Scientist: The target is the Kunitz trypsin inhibitor from Quillaja saponaria: MENTTSPLLLSLSCFLILFAFTTKPGFVAAAQEVVDTDGEPLRWFTNYYVLPHIWGPTGGGLSLGTHNNKSCPLYVTKEISEIESGLPVRFSPVFSKLPIVTPSADLTIQTTAITVCIESLVWRLVKESSGLWFVGTNGVKSPGTDGITSTFKIEKSDQLWGYNLVFCPRLDVPTLCKGLGTHESGYLALGDDIKPYTFVFRKAPSPRASSKYIETVA

The starting minibinder is: SSDELEEEYQQLQREYQEVLAVKEEFKQRVAEDPDHEDNRLMLSLAKDIAKSYLRKMKKKKEEMENQ

Folding the sequences together gives this model.
Amino acid sequence: MENTTSPLLLSLSCFLILFAFTTKPGFVAAAQEVVDTDGEPLRWFTNYYVLPHIWGPTGGGLSLGTHNNKSCPLYVTKEISEIESGLPVRFSPVFSKLPIVTPSADLTIQTTAITVCIESLVWRLVKESSGLWFVGTNGVKSPGTDGITSTFKIEKSDQLWGYNLVFCPRLDVPTLCKGLGTHESGYLALGDDIKPYTFVFRKAPSPRASSKYIETVA
Amino acid sequence: SSDELEEEYQQLQREYQEVLAVKEEFKQRVAEDPDHEDNRLMLSLAKDIAKSYLRKMKKKKEEMENQ
Repeated sequence: MENTTSPLLLSLSCFLILFAFTTKPGFVAAAQEVVDTDGEPLRWFTNYYVLPHIWGPTGGGLSLGTHNNKSCPLYVTKEISEIESGLPVRFSPVFSKLPIVTPSADLTIQTTAITVCIESLVWRLVKESSGLWFVGTNGVKSPGTDGITSTFKIEKSDQLWGYNLVFCPRLDVPTLCKGLGTHESGYLALGDDIKPYTFVFRKAPSPRASSKYIETVA
Repeated sequence: SSDELEEEYQQLQREYQEVLAVKEEFKQRVAEDPDHEDNRLMLSLAKDIAKSYLRKMKKKKEEMENQ
């Protein structure tokens, strides 16, 4: 019995495998990558400034500041001056095994800076005595309920260029997901009266190469 | 239209029930481990979101009655 697999049929099979591979969910996920301002994929454990999607009078990048006249722990704030990029952050995966950040992946966020505070600079949702919800620090990188208030996501914004930072404590209950925006005081916040803000990510140098330090006094 | 308002109200009701289920879950977690700060914070968040949905449903119901 002659073999029916000619070189043409084997070549066609290779093309079909290549097309299937290139149109796999992995390719779709790559097209849905989170990208920095250079169009490169966002990578875990890499320093990025978190900037407003439109450069203008709404202020600058995300940084850290004091709150309630306390030197520590620090809270996530937006720079008043639009020319200030703020402080870089690093994104860490909770579950993803991919080398790049994808939309909706559970992650932690850590500001990379040198401060005199002993608390971690991992972002954490906190409730103020006023009833407002701000993003502070002193979070933990832990799966499950021990780290639930430190777990965020990056989602594509309804805006043409950029992303929302989202607090989504229950993947199976998207109704609890709230986009982060800035409160009129300049703190990063969530709530009914907080419109989610659109950010972009610019790759930053190592914090050791930066001349910028955070003062822990008001 | 009244059909759009009714659908919006029903969607709010479905979402409200989802939030109540999470609230009940964290109420139990707090009862089992009262010192767990993140469980307390999550219960407080679920309560705030539930109140927000009650307010939205009341407002939507008033809109439907004023058609």

Where do they meet?

Colleague: Two binder helices lie against a site that includes the target's hydrophobic Trp133, Ile148, Phe167, Pro169 and Leu176, and its charged Arg124, Lys127, Arg170 and Asp192. Residues numbered above 100 belong to the target, the rest to the binder. All structures and outcomes here are computed predictions, not assay results.

Scientist: With the starting design as the reference, what about isoleucine in place of Glu18 and tyrosine in place of Asn39?

Colleague: Predicted binding is essentially unchanged. On the first helix, position 18 trades a hydrogen bond to Thr175 for contact with Val173. On the second, Tyr39 rests against Thr145 and Ile148, where asparagine only grazed Thr145. Losses elsewhere may offset these gains.

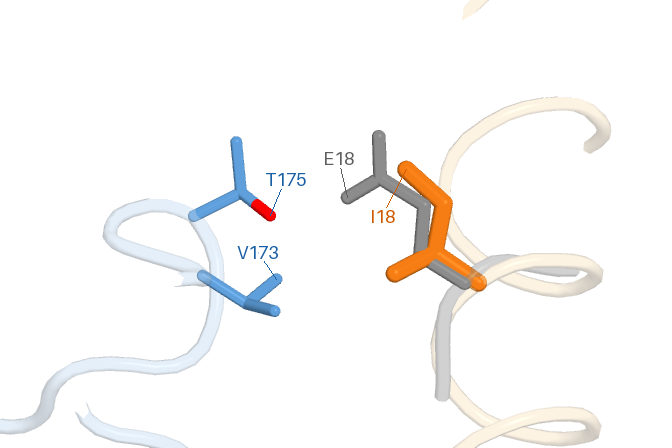
Isoleucine in place of Glu18 near Val173 and Thr175, with the old side chain gray, the new one orange and target residues blue. Dashes in these pictures mark polar contacts in a single prediction; only those that persist from model to model count as bonds in the text.

Scientist: And glutamate in place of Asp48, with tyrosine in place of Arg55, both on the second helix?

Colleague: Predicted binding is sharply reduced, and the candidate has no reliable placement. Asp48 had a salt bridge to Lys127 and a hydrogen bond to Trp133, while Arg55 paired with Asp192. Glutamate may reach too far, and tyrosine lacks the charge. Either could be responsible.

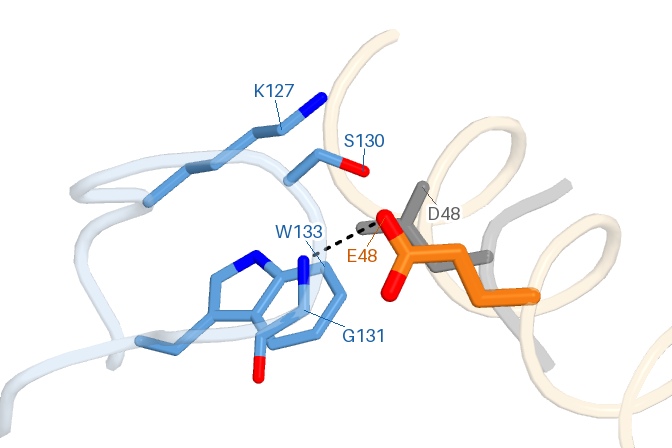
Glutamate in place of Asp48, with Lys127 and Trp133.

Scientist: Threonine in place of Glu18, with isoleucine in place of Val22?

Colleague: That leaves predicted binding about the same. Thr18 gives up the Thr175 hydrogen bond and meets Val173 and Leu176, the former partners of Val22, while Ile22 leans toward Arg170. The first helix seems mostly to redistribute its contacts.

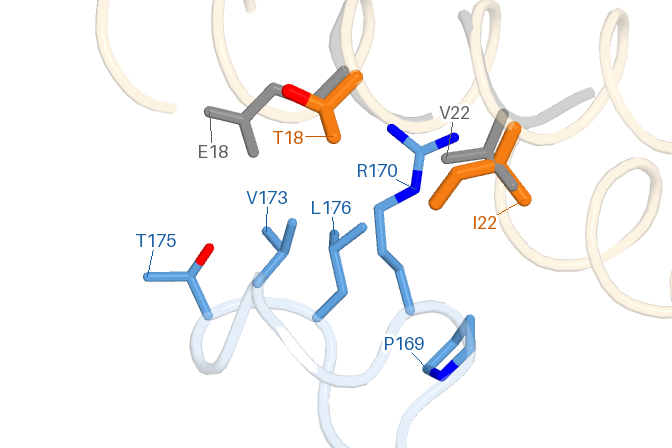
Threonine in place of Glu18 and isoleucine in place of Val22, with Arg170, Val173 and Leu176.

Scientist: What does glutamate in place of Ser44 do?

Colleague: It reduces predicted binding. This second-helix residue keeps touching Trp133, and its hydrogen bond to Lys127 becomes a salt bridge, so the contacts don't explain the drop. Perhaps another acid one turn from Asp48 brings repulsion.

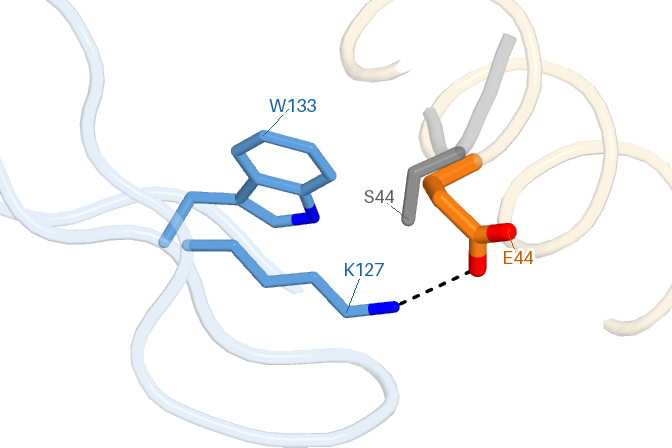
Glutamate in place of Ser44, with Lys127 and Trp133.

Scientist: Valine in place of Leu45?

Colleague: Predicted binding falls steeply, with no dependable model of the complex. Leu45 sits mid-interface on the second helix, against Trp133 and Phe167. Valine probably falls short of those rings, and its branching near the backbone suits a helix less well.

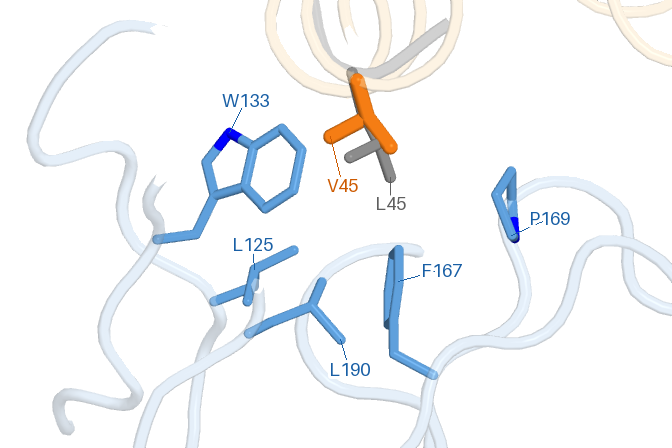
Valine in place of Leu45, with Trp133 and Phe167.

Scientist: How about glutamate in place of Val22 and asparagine in place of Asp38?

Colleague: Predicted binding is greatly reduced, and the binder's position becomes uncertain. Val22 lay against Val173 and Leu176, awkward company for a charge. Asp38, early in the second helix, hydrogen-bonded to Thr149 and formed a salt bridge with Arg124, which neutral asparagine cannot make. Their effects can't be separated.

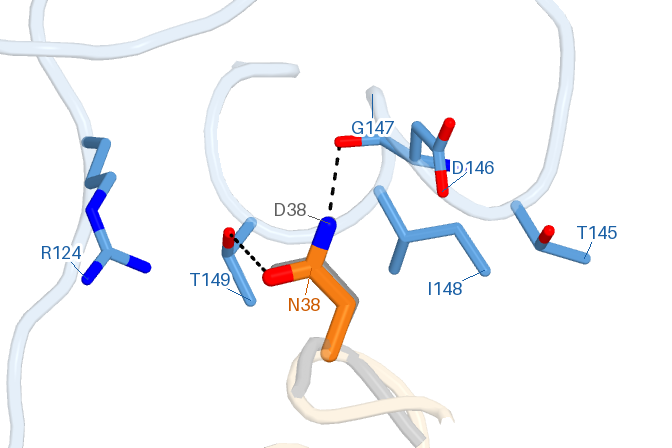
Asparagine in place of Asp38, with Arg124, Ile148 and Thr149.

Scientist: Glutamine in place of Ser44, with serine in place of Asp48?

Colleague: The pair greatly reduces predicted binding and yields no trustworthy complex. Both original residues engaged Lys127 and Trp133. Serine removes the charge facing the lysine and glutamine adds bulk beside the ring, so both are suspects.

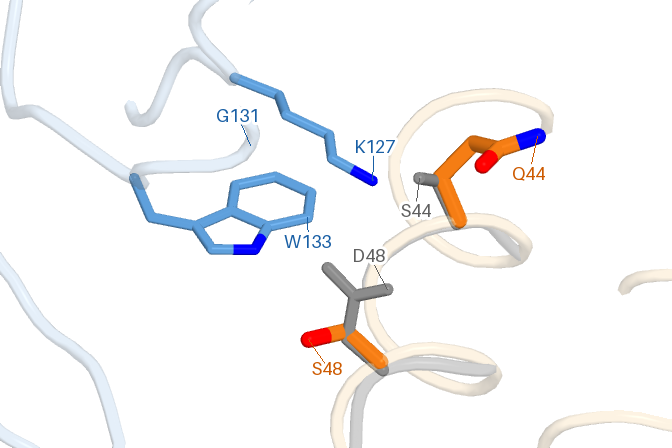
Glutamine in place of Ser44 and serine in place of Asp48, laid onto the reference's pose beside Lys127 and Trp133.

Scientist: Aspartate in place of Glu18?

Colleague: There is no clear change in predicted binding. The shorter acid loses the Thr175 hydrogen bond and only brushes Thr175 and Val173, suggesting that this bond contributes little.

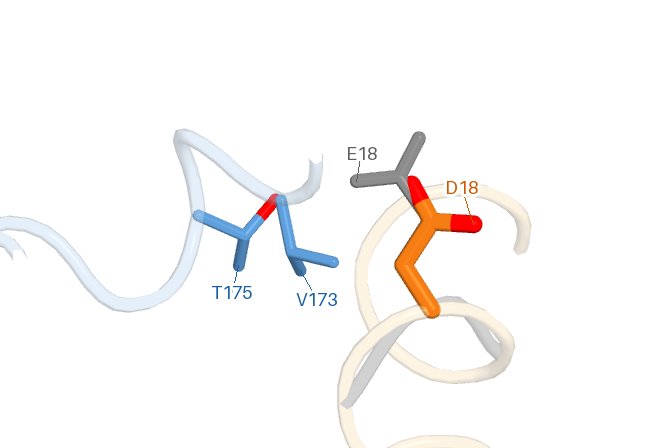
Aspartate in place of Glu18, with Val173 and Thr175.

Scientist: Methionine in place of Phe26, on the first helix?

Colleague: Predicted binding is reduced by a wide margin. Phe26 only skimmed Ile148 and Arg170, and methionine makes no lasting target contact, which hardly accounts for so large a loss. The ring may brace the binder's own helices.

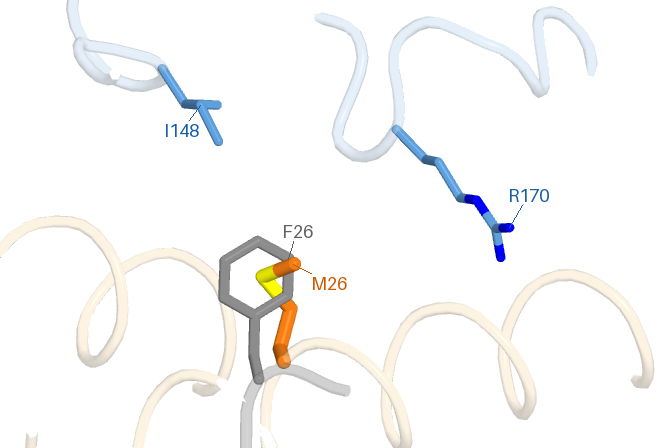
Methionine in place of Phe26, with Ile148 and Arg170.

Scientist: Leucine in place of Val22, together with serine in place of Leu45?

Colleague: This candidate has far lower predicted binding and no settled placement. Leucine keeps position 22 hydrophobic, but small, polar serine is ill suited to covering Trp133 and Phe167. Since valine at 45 was damaging alone, serine is the likelier cause.

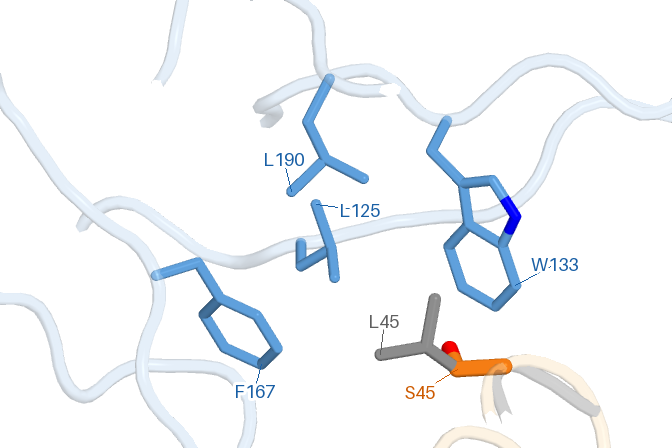
Serine in place of Leu45, laid onto the reference's pose beside Trp133 and Phe167.

Scientist: Valine in place of Asp38 and valine in place of Ile49?

Colleague: Predicted binding drops substantially. Val38 touches Asp146 but loses the links to Arg124, Ile148 and Thr149. Further along that helix, Val49 keeps Leu176 but no longer reaches Lys178. Lost polar bonds, thinner packing or both could be the cause.

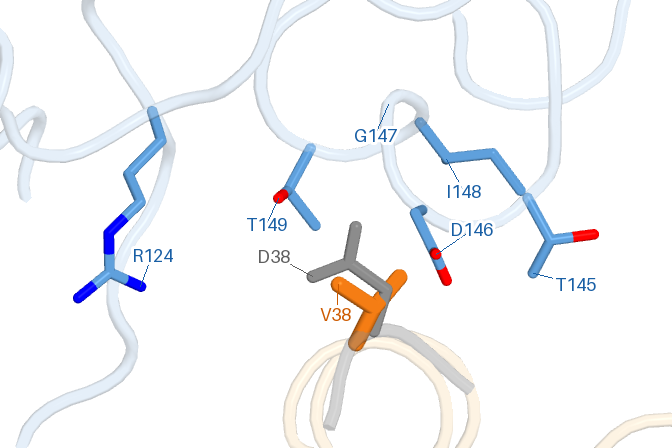
Valine in place of Asp38, with Arg124, Asp146 and Thr149.

Scientist: Leucine in place of Val22, with glutamate in place of Asp38?

Colleague: Predicted binding is improved, and this candidate becomes the reference. Leu22 shifts from Val173 and Leu176 to Pro169 and Arg170. Glu38 lacks the Arg124 salt bridge in this model, but keeps the Thr149 hydrogen bond and adds bonds to the backbone of Ile148 and Thr149. Longer reach may help at either position, though neither mutation is isolated.

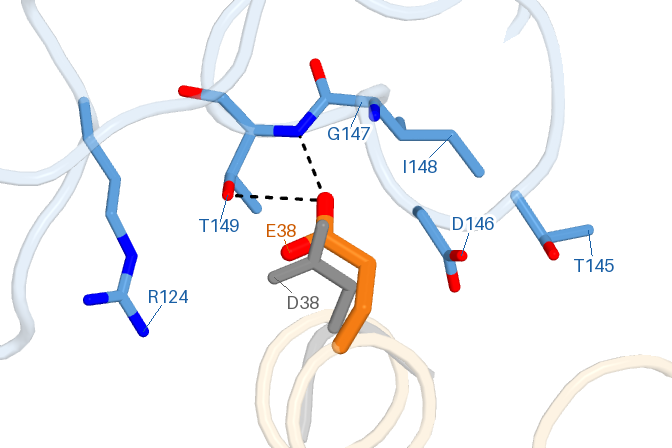
Glutamate in place of Asp38, with Arg124, Ile148 and Thr149.

Scientist: On that reference, glycine in place of Ser44?

Colleague: Predicted binding holds about level. The Lys127 hydrogen bond disappears and contact with Trp133 fades, so neither seems essential from this position. Given the glutamate result, staying small and uncharged may matter more.

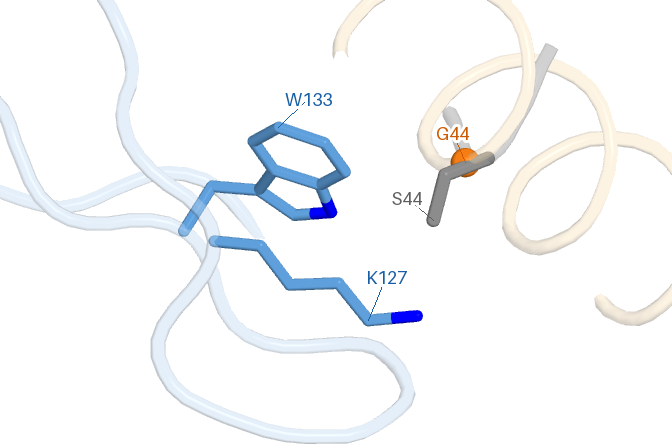
Glycine in place of Ser44, with Lys127 and Trp133.

Scientist: Tryptophan in place of Glu18 and tryptophan in place of Glu37?

Colleague: Together they reduce predicted binding severely, leaving no credible arrangement. In this reference Glu18 pairs with Arg170, and Glu37, at the start of the second helix, with Arg124. Both charges give way to bulky rings. Position 18 tolerated smaller replacements earlier, but crowding there remains possible.

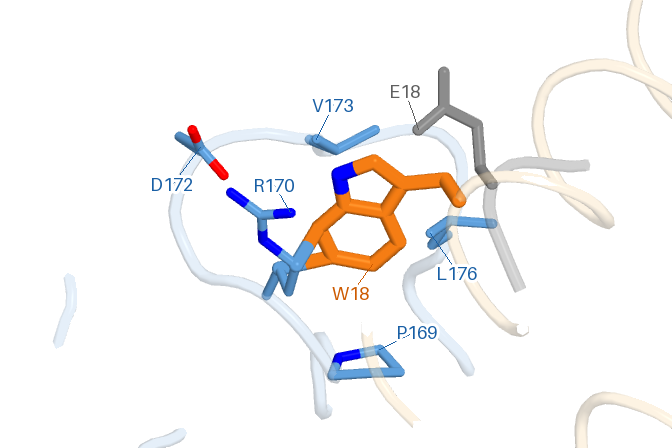
Tryptophan in place of Glu18, with Arg170 and Val173.

Scientist: Alanine in place of Glu38?

Colleague: Predicted binding is roughly unchanged. Alanine loses the hydrogen bonds to Ile148 and Thr149 and makes only faint contact, while the binder's Met42 regains Phe167. Those bonds look dispensable here, which cautions against crediting them with the earlier improvement. The reference keeps glutamate.

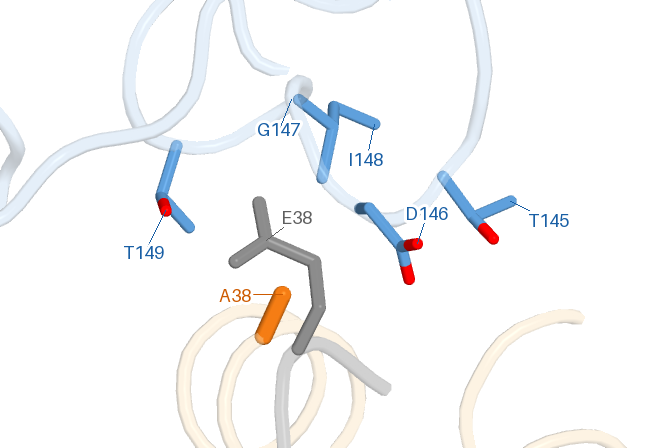
Alanine in place of Glu38, with Thr145, Asp146, Ile148 and Thr149.

Scientist: Alanine in place of Ser52?

Colleague: It makes little difference to predicted binding. This second-helix position loses its hydrogen bond to Asp192, which may be worth little when water can substitute for it.

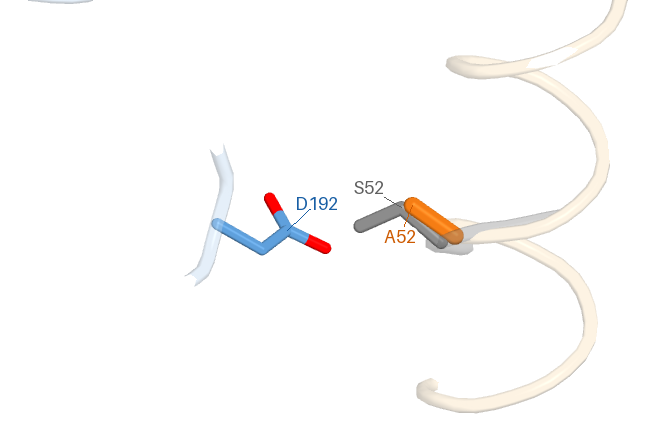
Alanine in place of Ser52, with Asp192.

Scientist: Methionine in place of Ile49?

Colleague: This improves predicted binding, and the mutation is kept. In the reference, Ile49 lies against Pro169, whereas methionine reaches both Pro169 and Leu176. The binder's Tyr53 also gains a hydrogen bond to Lys178. A longer, flexible hydrophobic chain probably fills this space better.

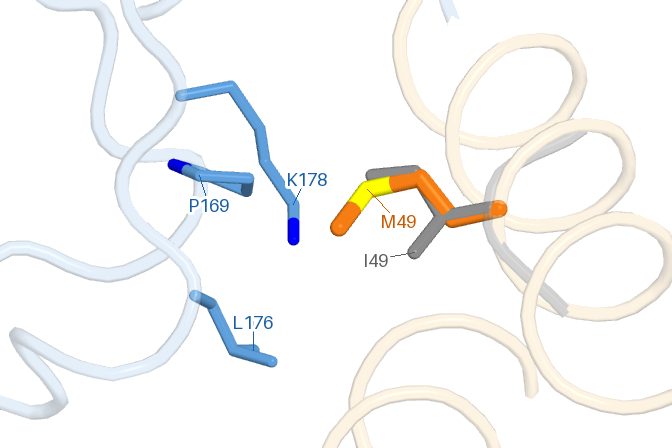
Methionine in place of Ile49, with Pro169, Leu176 and Lys178.

Scientist: Which design comes out best overall?

Colleague: That one, carrying Leu22, Glu38 and Met49. Its predicted binding is greatly improved over the start, and its interface is confidently modelled. Its sequence is: SSDELEEEYQQLQREYQEVLALKEEFKQRVAEDPDHEENRLMLSLAKDMAKSYLRKMKKKKEEMENQ

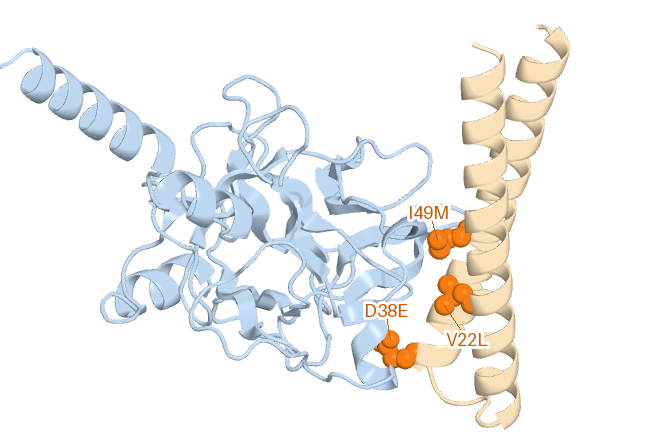
The final complex, target pale blue and binder pale orange, with side chains that differ from the start as orange spheres.

Scientist: So what does this target want from a binder?

Colleague: The predictions favor a hydrophobic center with enough reach: Leu45 against Trp133 and Phe167, Met49 across Pro169 and Leu176, and Phe26 retained. Around it, they favor Asp48 facing Lys127, Glu37 facing Arg124 and Arg55 facing Asp192, although the evidence for these comes from paired mutations. Leu22 and Glu38 are favored together, with alanine also tolerated at 38. Position 44 suits a small, uncharged residue, 52 accepts alanine, and 18 takes several modest side chains.

The predictions argue against shortening Leu45, or putting methionine at 26 or glutamate at 44. Less certainly, they also disfavor a charge at 22, asparagine or valine at 38, valine at 49, and bulky rings in place of the charged residues.